Researcher: The target is a SpoU-type tRNA/rRNA methyltransferase domain-containing protein from Bdellovibrionota, and we have a 74-residue minibinder.

Target sequence: MGKKTNAFLQRKFDKELEINAERAKEGIHDLIIVLDHLKGNFNMGKIMRTAEIYSVREVHIIGTKFFDPTIAKGALKRVKIYFYDSFEESINRVKKLGFTPITFDSKTDNYLSSVKLPEKVAFIFGHEEFGPLYDKDLHPDVQMVKIKQYGLTESLNVSVAASIAMYEYTRQYGKDIAQI

Starting binder: HAAQELIDELLPFFRARFSPRTTERFFDAAERLLAEHDARGEEPSDDEIFDAGYEVWDAWEDGGGDDDDDYIRV

Computed backbone of the complex, before any changes:
Amino acid sequence: MGKKTNAFLQRKFDKELEINAERAKEGIHDLIIVLDHLKGNFNMGKIMRTAEIYSVREVHIIGTKFFDPTIAKGALKRVKIYFYDSFEESINRVKKLGFTPITFDSKTDNYLSSVKLPEKVAFIFGHEEFGPLYDKDLHPDVQMVKIKQYGLTESLNVSVAASIAMYEYTRQYGKDIAQI
Amino acid sequence: HAAQELIDELLPFFRARFSPRTTERFFDAAERLLAEHDARGEEPSDDEIFDAGYEVWDAWEDGGGDDDDDYIRV
């Protein structure tokens, strides 16, 4: 990507964050999405767009300071976002708000499709190659679920996994917006 | 023109990312700005090109017009 194009996209990102600071509000659902050191520009934008559609309470972005805002198609202006340098800052807010942190890990027998989710959930999605980068020994209270695999393919794109998670949360706890 | 260099760099990015119609809408605004400045013997800055295109781009994002082919309306 050329230098002028990068500068143009950075300016769009910065302007949309200024708008976000003035206008973003908590979504109606008791759902937090935590994005821990995601590297894919497309994944960040797709998740942001989906999070806005599902009216999540807020999104935590850890370690990433910029992503291509064109993929989010304006959602960056509207979703309540907190940028953090560390997982500890994010998880401390999650717990202070009374939200149950849940990560996705294939090494559990807790299927997303079978569990009853807590009413206040923070879903944690990590690095596309390494998963969440937190010390599990320091955070044994982070629950693990997995998306059930029926075929041979063992992994999903992180934006797809986040979309499935948001769908399942709102299947269990989605609020009626007809009152607006 | 320095403005034309920005436009020439942005065009392939837009063509790779967006439909021809979306690309045309954005660059029509940039082209109008260039024509206005050329009439006065001037060049717009990169900031002026951004501002001219952003209003069109932002309206497209919020207005519910054409989306890219890979998306469905919810």

Where does the binder sit?

Modeller: Against the target's N-terminal helix and the stretch from D68 to K77, a surface mixing basic and hydrophobic side chains. Every structure and every gain, loss or tie here is computed rather than measured.

Researcher: All mutations are in the binder, and each design builds on the best so far, the baseline. Will the target be bound less tightly after D58→Q + E61→R?

Modeller: Yes, far less tightly, by prediction. In helix 3, D58 pairs with target K77 and E61 with target K12. The mutant has no reliable pose, but removing both acids and adding a positive charge plausibly clashes with these lysines.

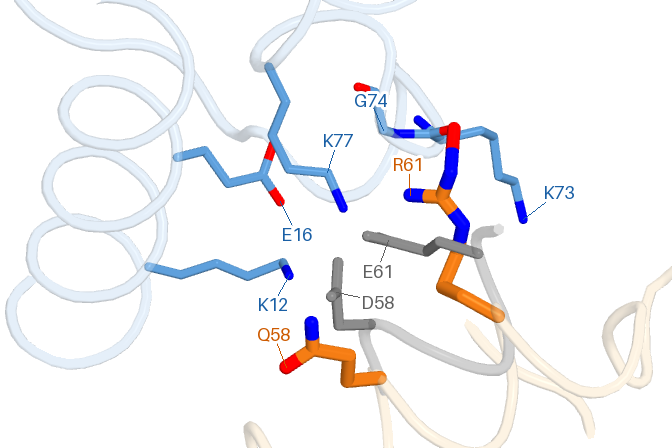
D58→Q and E61→R with target K12, E16 and K77; old side chains are gray, new ones orange and target residues blue. Each close-up shows one of several predicted models, with close polar atoms joined by dashes; the text follows the consensus of the predictions, so the two can differ.

Researcher: What would you expect F18→Q + F50→W to do to binding?

Modeller: Probably weaken it. Loop residue F18 rests on target T70, and F50 in helix 3 on target F8, R11, K12 and K15. The mutant cannot be placed confidently, so the cause is unclear.

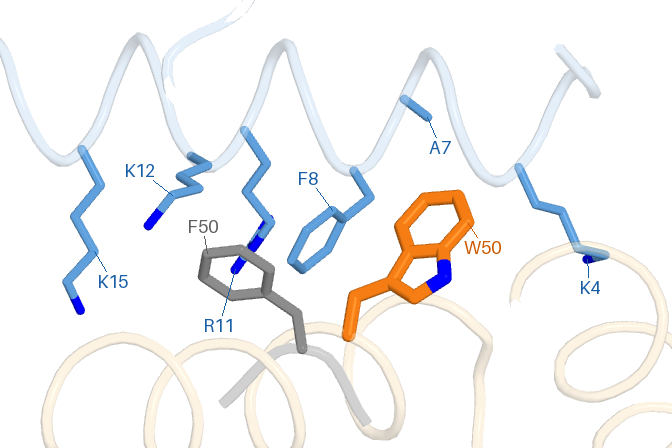
F50→W with target F8, R11, K12 and K15.

Researcher: Does E24→Q + Y54→D leave predicted affinity intact?

Modeller: It actually rises greatly, and this becomes the baseline. In helix 3, Y54 merely leans on target K15, whereas aspartate forms salt bridges with target R11 and K15. That charge match is the likely reason, since position 24 stays off the interface, though neither mutation is tested alone.

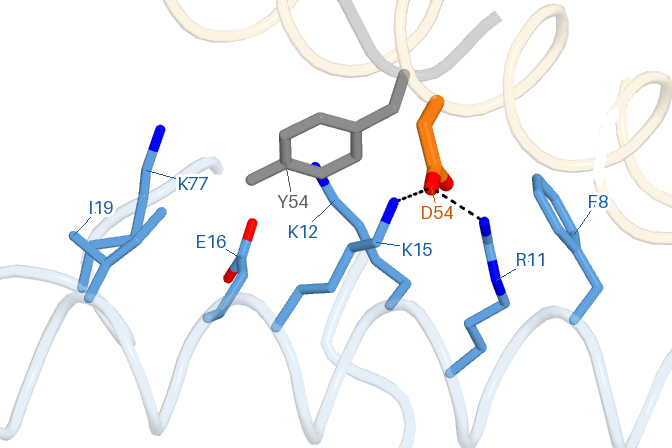
Y54→D with target R11 and K15.

Researcher: Verdict on L6→W + W57→E?

Modeller: Strongly detrimental in the prediction. Position 6 in helix 1 touches target K4 either way. W57 in helix 3 covers target F8, L9, K12, P69 and T70; glutamate pairs with K12 but abandons F8, L9 and P69, and sits near the target's acidic E16. A salt bridge seems a poor substitute for that packing.

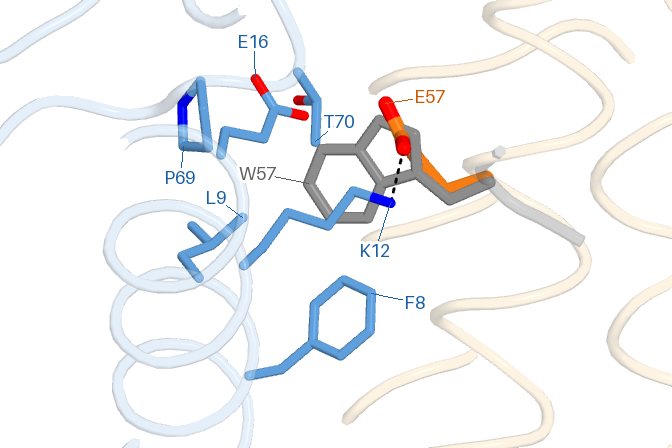
W57→E with target F8, L9, K12 and E16.

Researcher: Briefly, what is the expected effect of F50→Y + D62→E?

Modeller: Essentially none, so the baseline stays. Tyrosine keeps a ring against target F8 and R11 and hydrogen-bonds to the target's K4 backbone. Position 62, in helix 3, loses its salt bridge to target K77. The changes may be minor or may cancel.

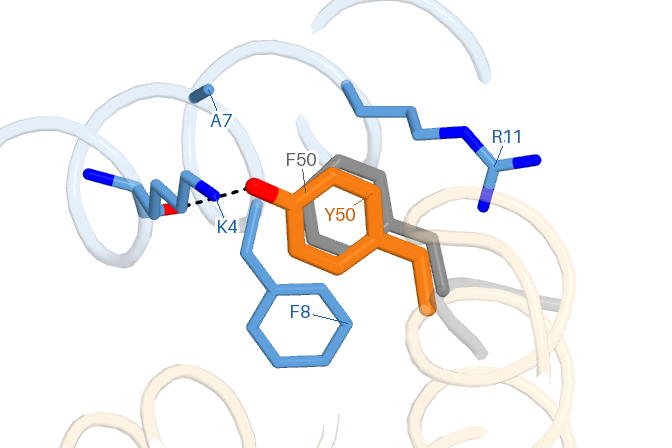
F50→Y with target K4, F8 and R11.

Researcher: Does the F18→Q + D68→E variant lose affinity?

Modeller: Yes, a large loss is predicted. The binder's loop residue 68 keeps its salt bridge to target R49 and adds one to K73, but Q18 lets go of target T70. Both designs with F18→Q fare worse, which suggests the ring matters without proving it.

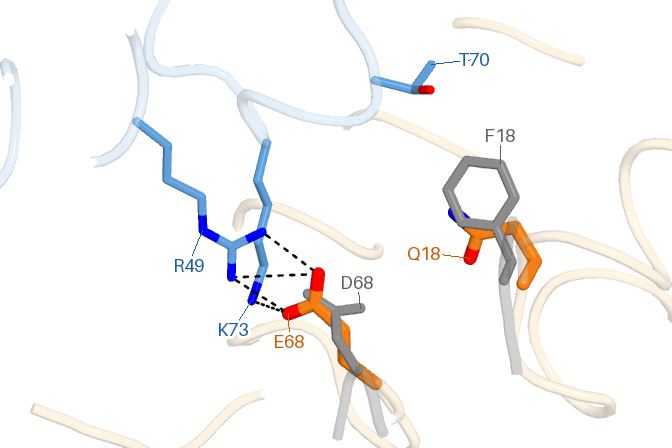
F18→Q and D68→E with target R49, T70 and K73.

Researcher: Will the target be bound less tightly after F13→R + W57→V?

Modeller: Yes, the predicted hold is much weaker. F13 in helix 1 lies on target T5, F8 and L9, while arginine keeps only T5. Valine reaches just F8 and K12 of the tryptophan's partners. Both uncover target L9, so lost hydrophobic contact is a plausible cause.

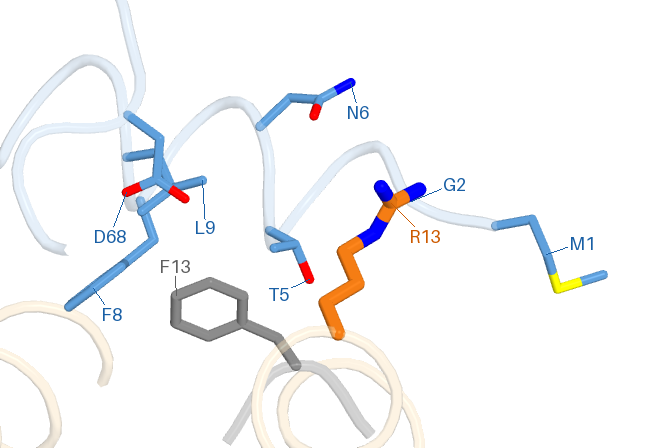
F13→R with target T5, F8 and L9.

Researcher: What would you expect from L10→Y + E61→Q?

Modeller: Probably much weaker binding. In helix 1, leucine touches target T5 and F8, but tyrosine leaves F8 for M1 and K4. Q61 hydrogen-bonds to target E16 yet, being neutral, gives up salt bridges to target K12 and K77. Either mutation could be responsible.

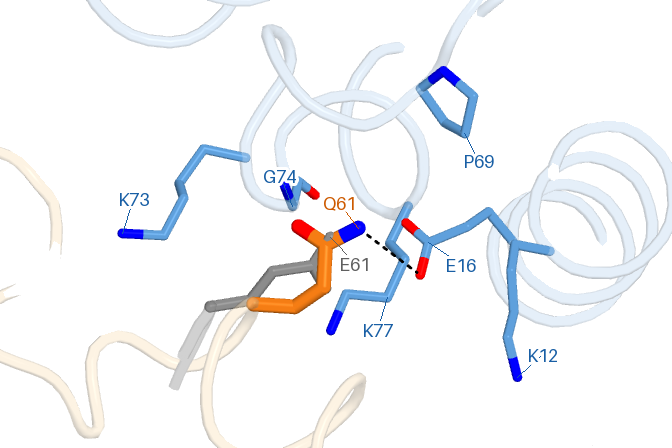
E61→Q with target K12, E16 and K77.

Researcher: Does F50→W + E61→Q leave affinity intact?

Modeller: No, computed affinity drops sharply. Tryptophan retains the contacts with target A7, F8 and R11, while Q61 again forfeits its lysine salt bridges. That points toward the missing charge, although F50→W also appears in an earlier weaker design.

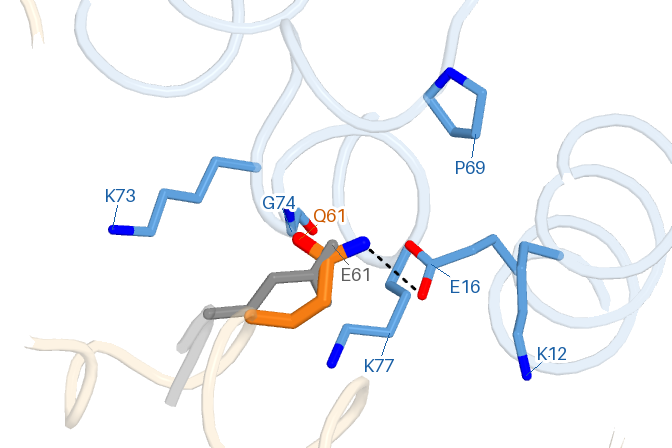
E61→Q with target K12, G74 and K77.

Researcher: Verdict on A30→G + I49→V?

Modeller: Predicted neutral, and not carried forward. These positions, in helices 2 and 3, have no lasting contact with the target before or after, which may explain why smaller side chains are tolerated.

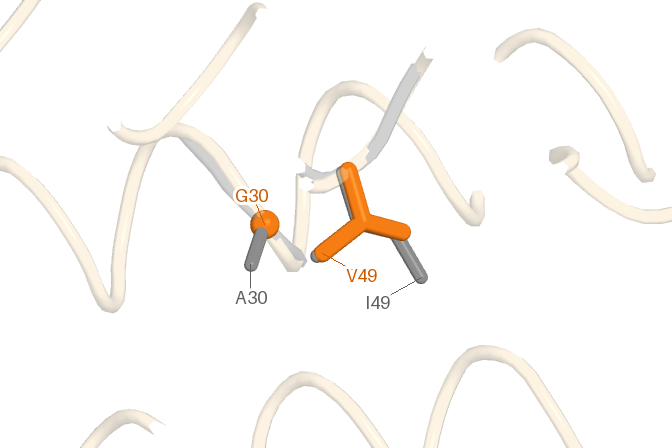
A30→G and I49→V, with no target residue close enough to draw.

Researcher: In short, how should F50→V + D58→S affect binding?

Modeller: It is expected to diminish it greatly. Valine still touches target F8 and R11 but not A7. D58, which pairs with target K12 in this baseline, becomes a serine offering only a hydrogen bond. Reduced packing and lost charge may both contribute.

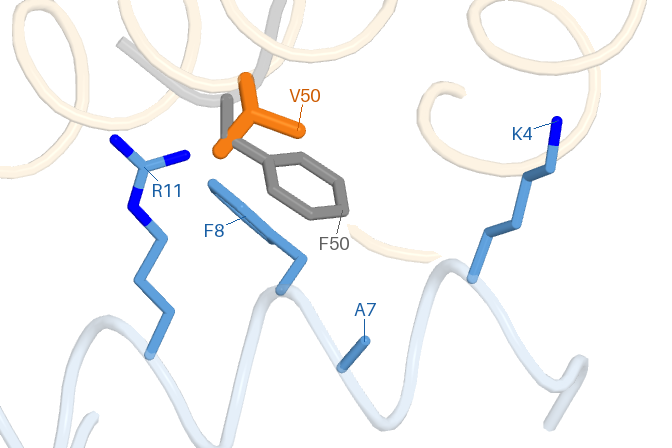
F50→V with target A7, F8 and R11.

Researcher: Does the L6→A + D69→P variant lose affinity?

Modeller: No, it is predicted to gain, and becomes the baseline. Alanine only grazes target K4, where leucine rested, while binder A2 and F50 now reach that lysine. The smaller side chain may let them settle closer. The binder's loop position 69 has no stable contact either way, but proline could help by stiffening the loop.

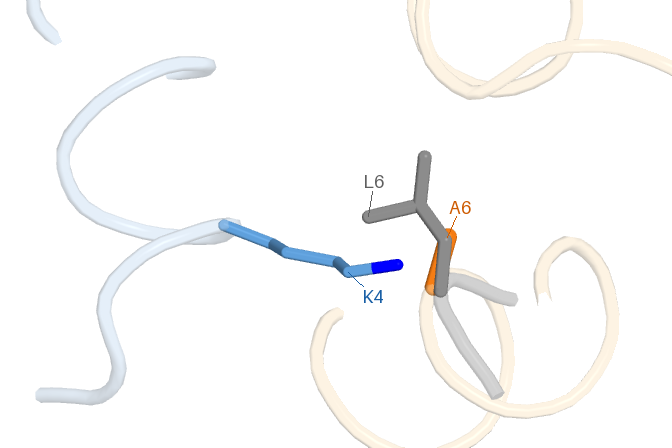
L6→A with target K4.

Researcher: Will the target be bound less tightly after E9→W + E61→Y?

Modeller: Yes, much less, in the model. E9 in helix 1 hydrogen-bonds to the backbone of target K3, K4 and T5, as acids often do at a helix's N-terminal end. Tryptophan only packs there. Tyrosine at 61 likewise replaces salt bridges to target K12 and K77 mostly with packing, apparently a poor trade.

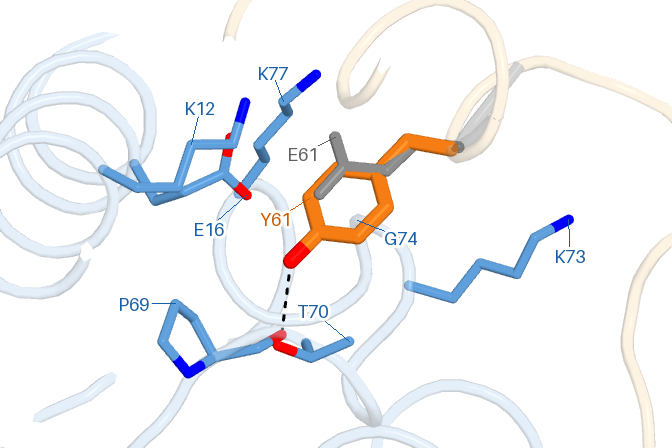
E61→Y with target K12, E16 and K77.

Researcher: What would you expect E31→Q + H37→F to do?

Modeller: Probably nothing, so the baseline stands. Both lie in helix 2, clear of the target. Elsewhere, binder D51 gains a salt bridge to target K15 and binder E9 loses a hydrogen bond to target T5.

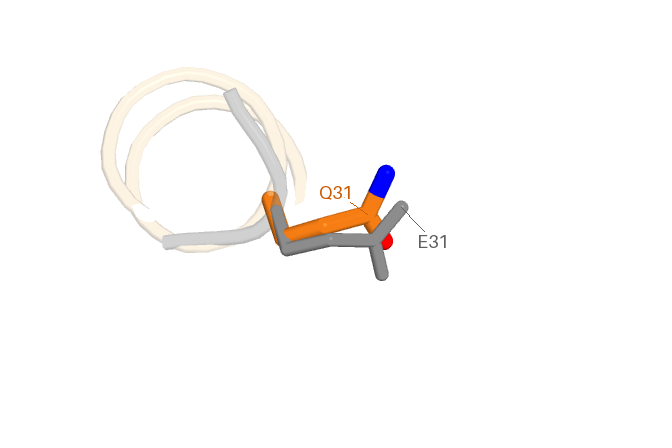
E31→Q, with no target residue near enough to show.

Researcher: Does E31→Q + G64→A leave affinity intact?

Modeller: Yes, predicted affinity is about the same, and the baseline is kept. Position 31 remains out of contact, and loop residue G64 only brushes target K73, so alanine presumably has little to lose.

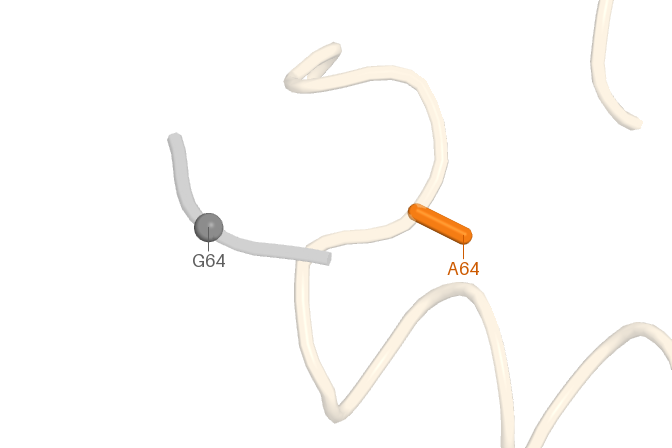
G64→A, with the old binder overlaid on the new pose and no target residue in drawing range.

Researcher: Verdict on E9→P + F50→H?

Modeller: Predicted to be very detrimental. Proline loses E9's hydrogen bonds, scarcely reaches target M1 and may distort helix 1. The more polar histidine keeps target F8 and R11 but releases K4 and A7. Both changes plausibly loosen the grip on the target's first helix.

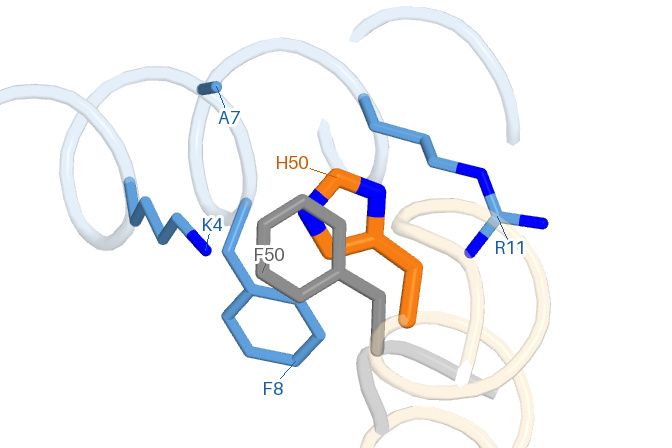
F50→H with target K4, A7, F8 and R11.

Researcher: Briefly, what is the expected effect of E31→Q + I49→V?

Modeller: No appreciable effect, and neither is kept. Both positions stay off the interface, as in the earlier designs that change them.

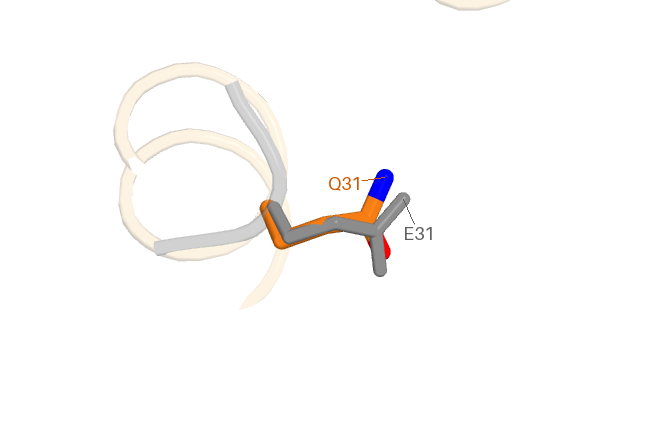
E31→Q, with no target residue close enough to appear.

Researcher: Which design is best overall?

Modeller: The one carrying L6→A + E24→Q + Y54→D + D69→P. It is predicted to bind far better than the start, with a confidently modelled interface.

Final binder: HAAQEAIDELLPFFRARFSPRTTQRFFDAAERLLAEHDARGEEPSDDEIFDAGDEVWDAWEDGGGDDDPDYIRV

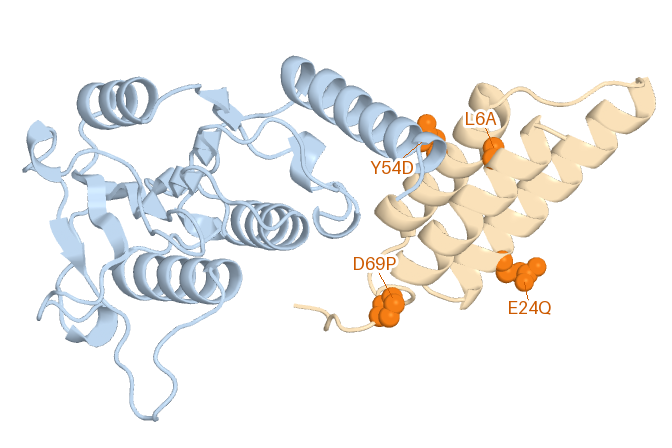
The final complex, with the target pale blue, the binder pale orange and side chains changed from the start as orange spheres.

Researcher: What does this target want from a binder?

Modeller: The predictions favor a hydrophobic center bordered by acids, though paired mutations leave individual contributions uncertain. Binder L10, F13, F50 and W57 gather around target F8, while binder F18 rests on target T70. Position 57 seems to need a large aromatic, and position 50 appears to suit phenylalanine or tyrosine.

Around them, binder D54 pairs with target R11 and K15, binder D58 with target K12, and binder E61 with target K12 and K77. Binder E9 caps the target's first helix, and a small residue at binder position 6 may help nearby. The predictions argue against removing those acids, adding positive charge opposite the lysines, or shrinking the central aromatics or making them polar. The mutations tried at binder positions 30, 31, 37, 49 and 64 make little computed difference.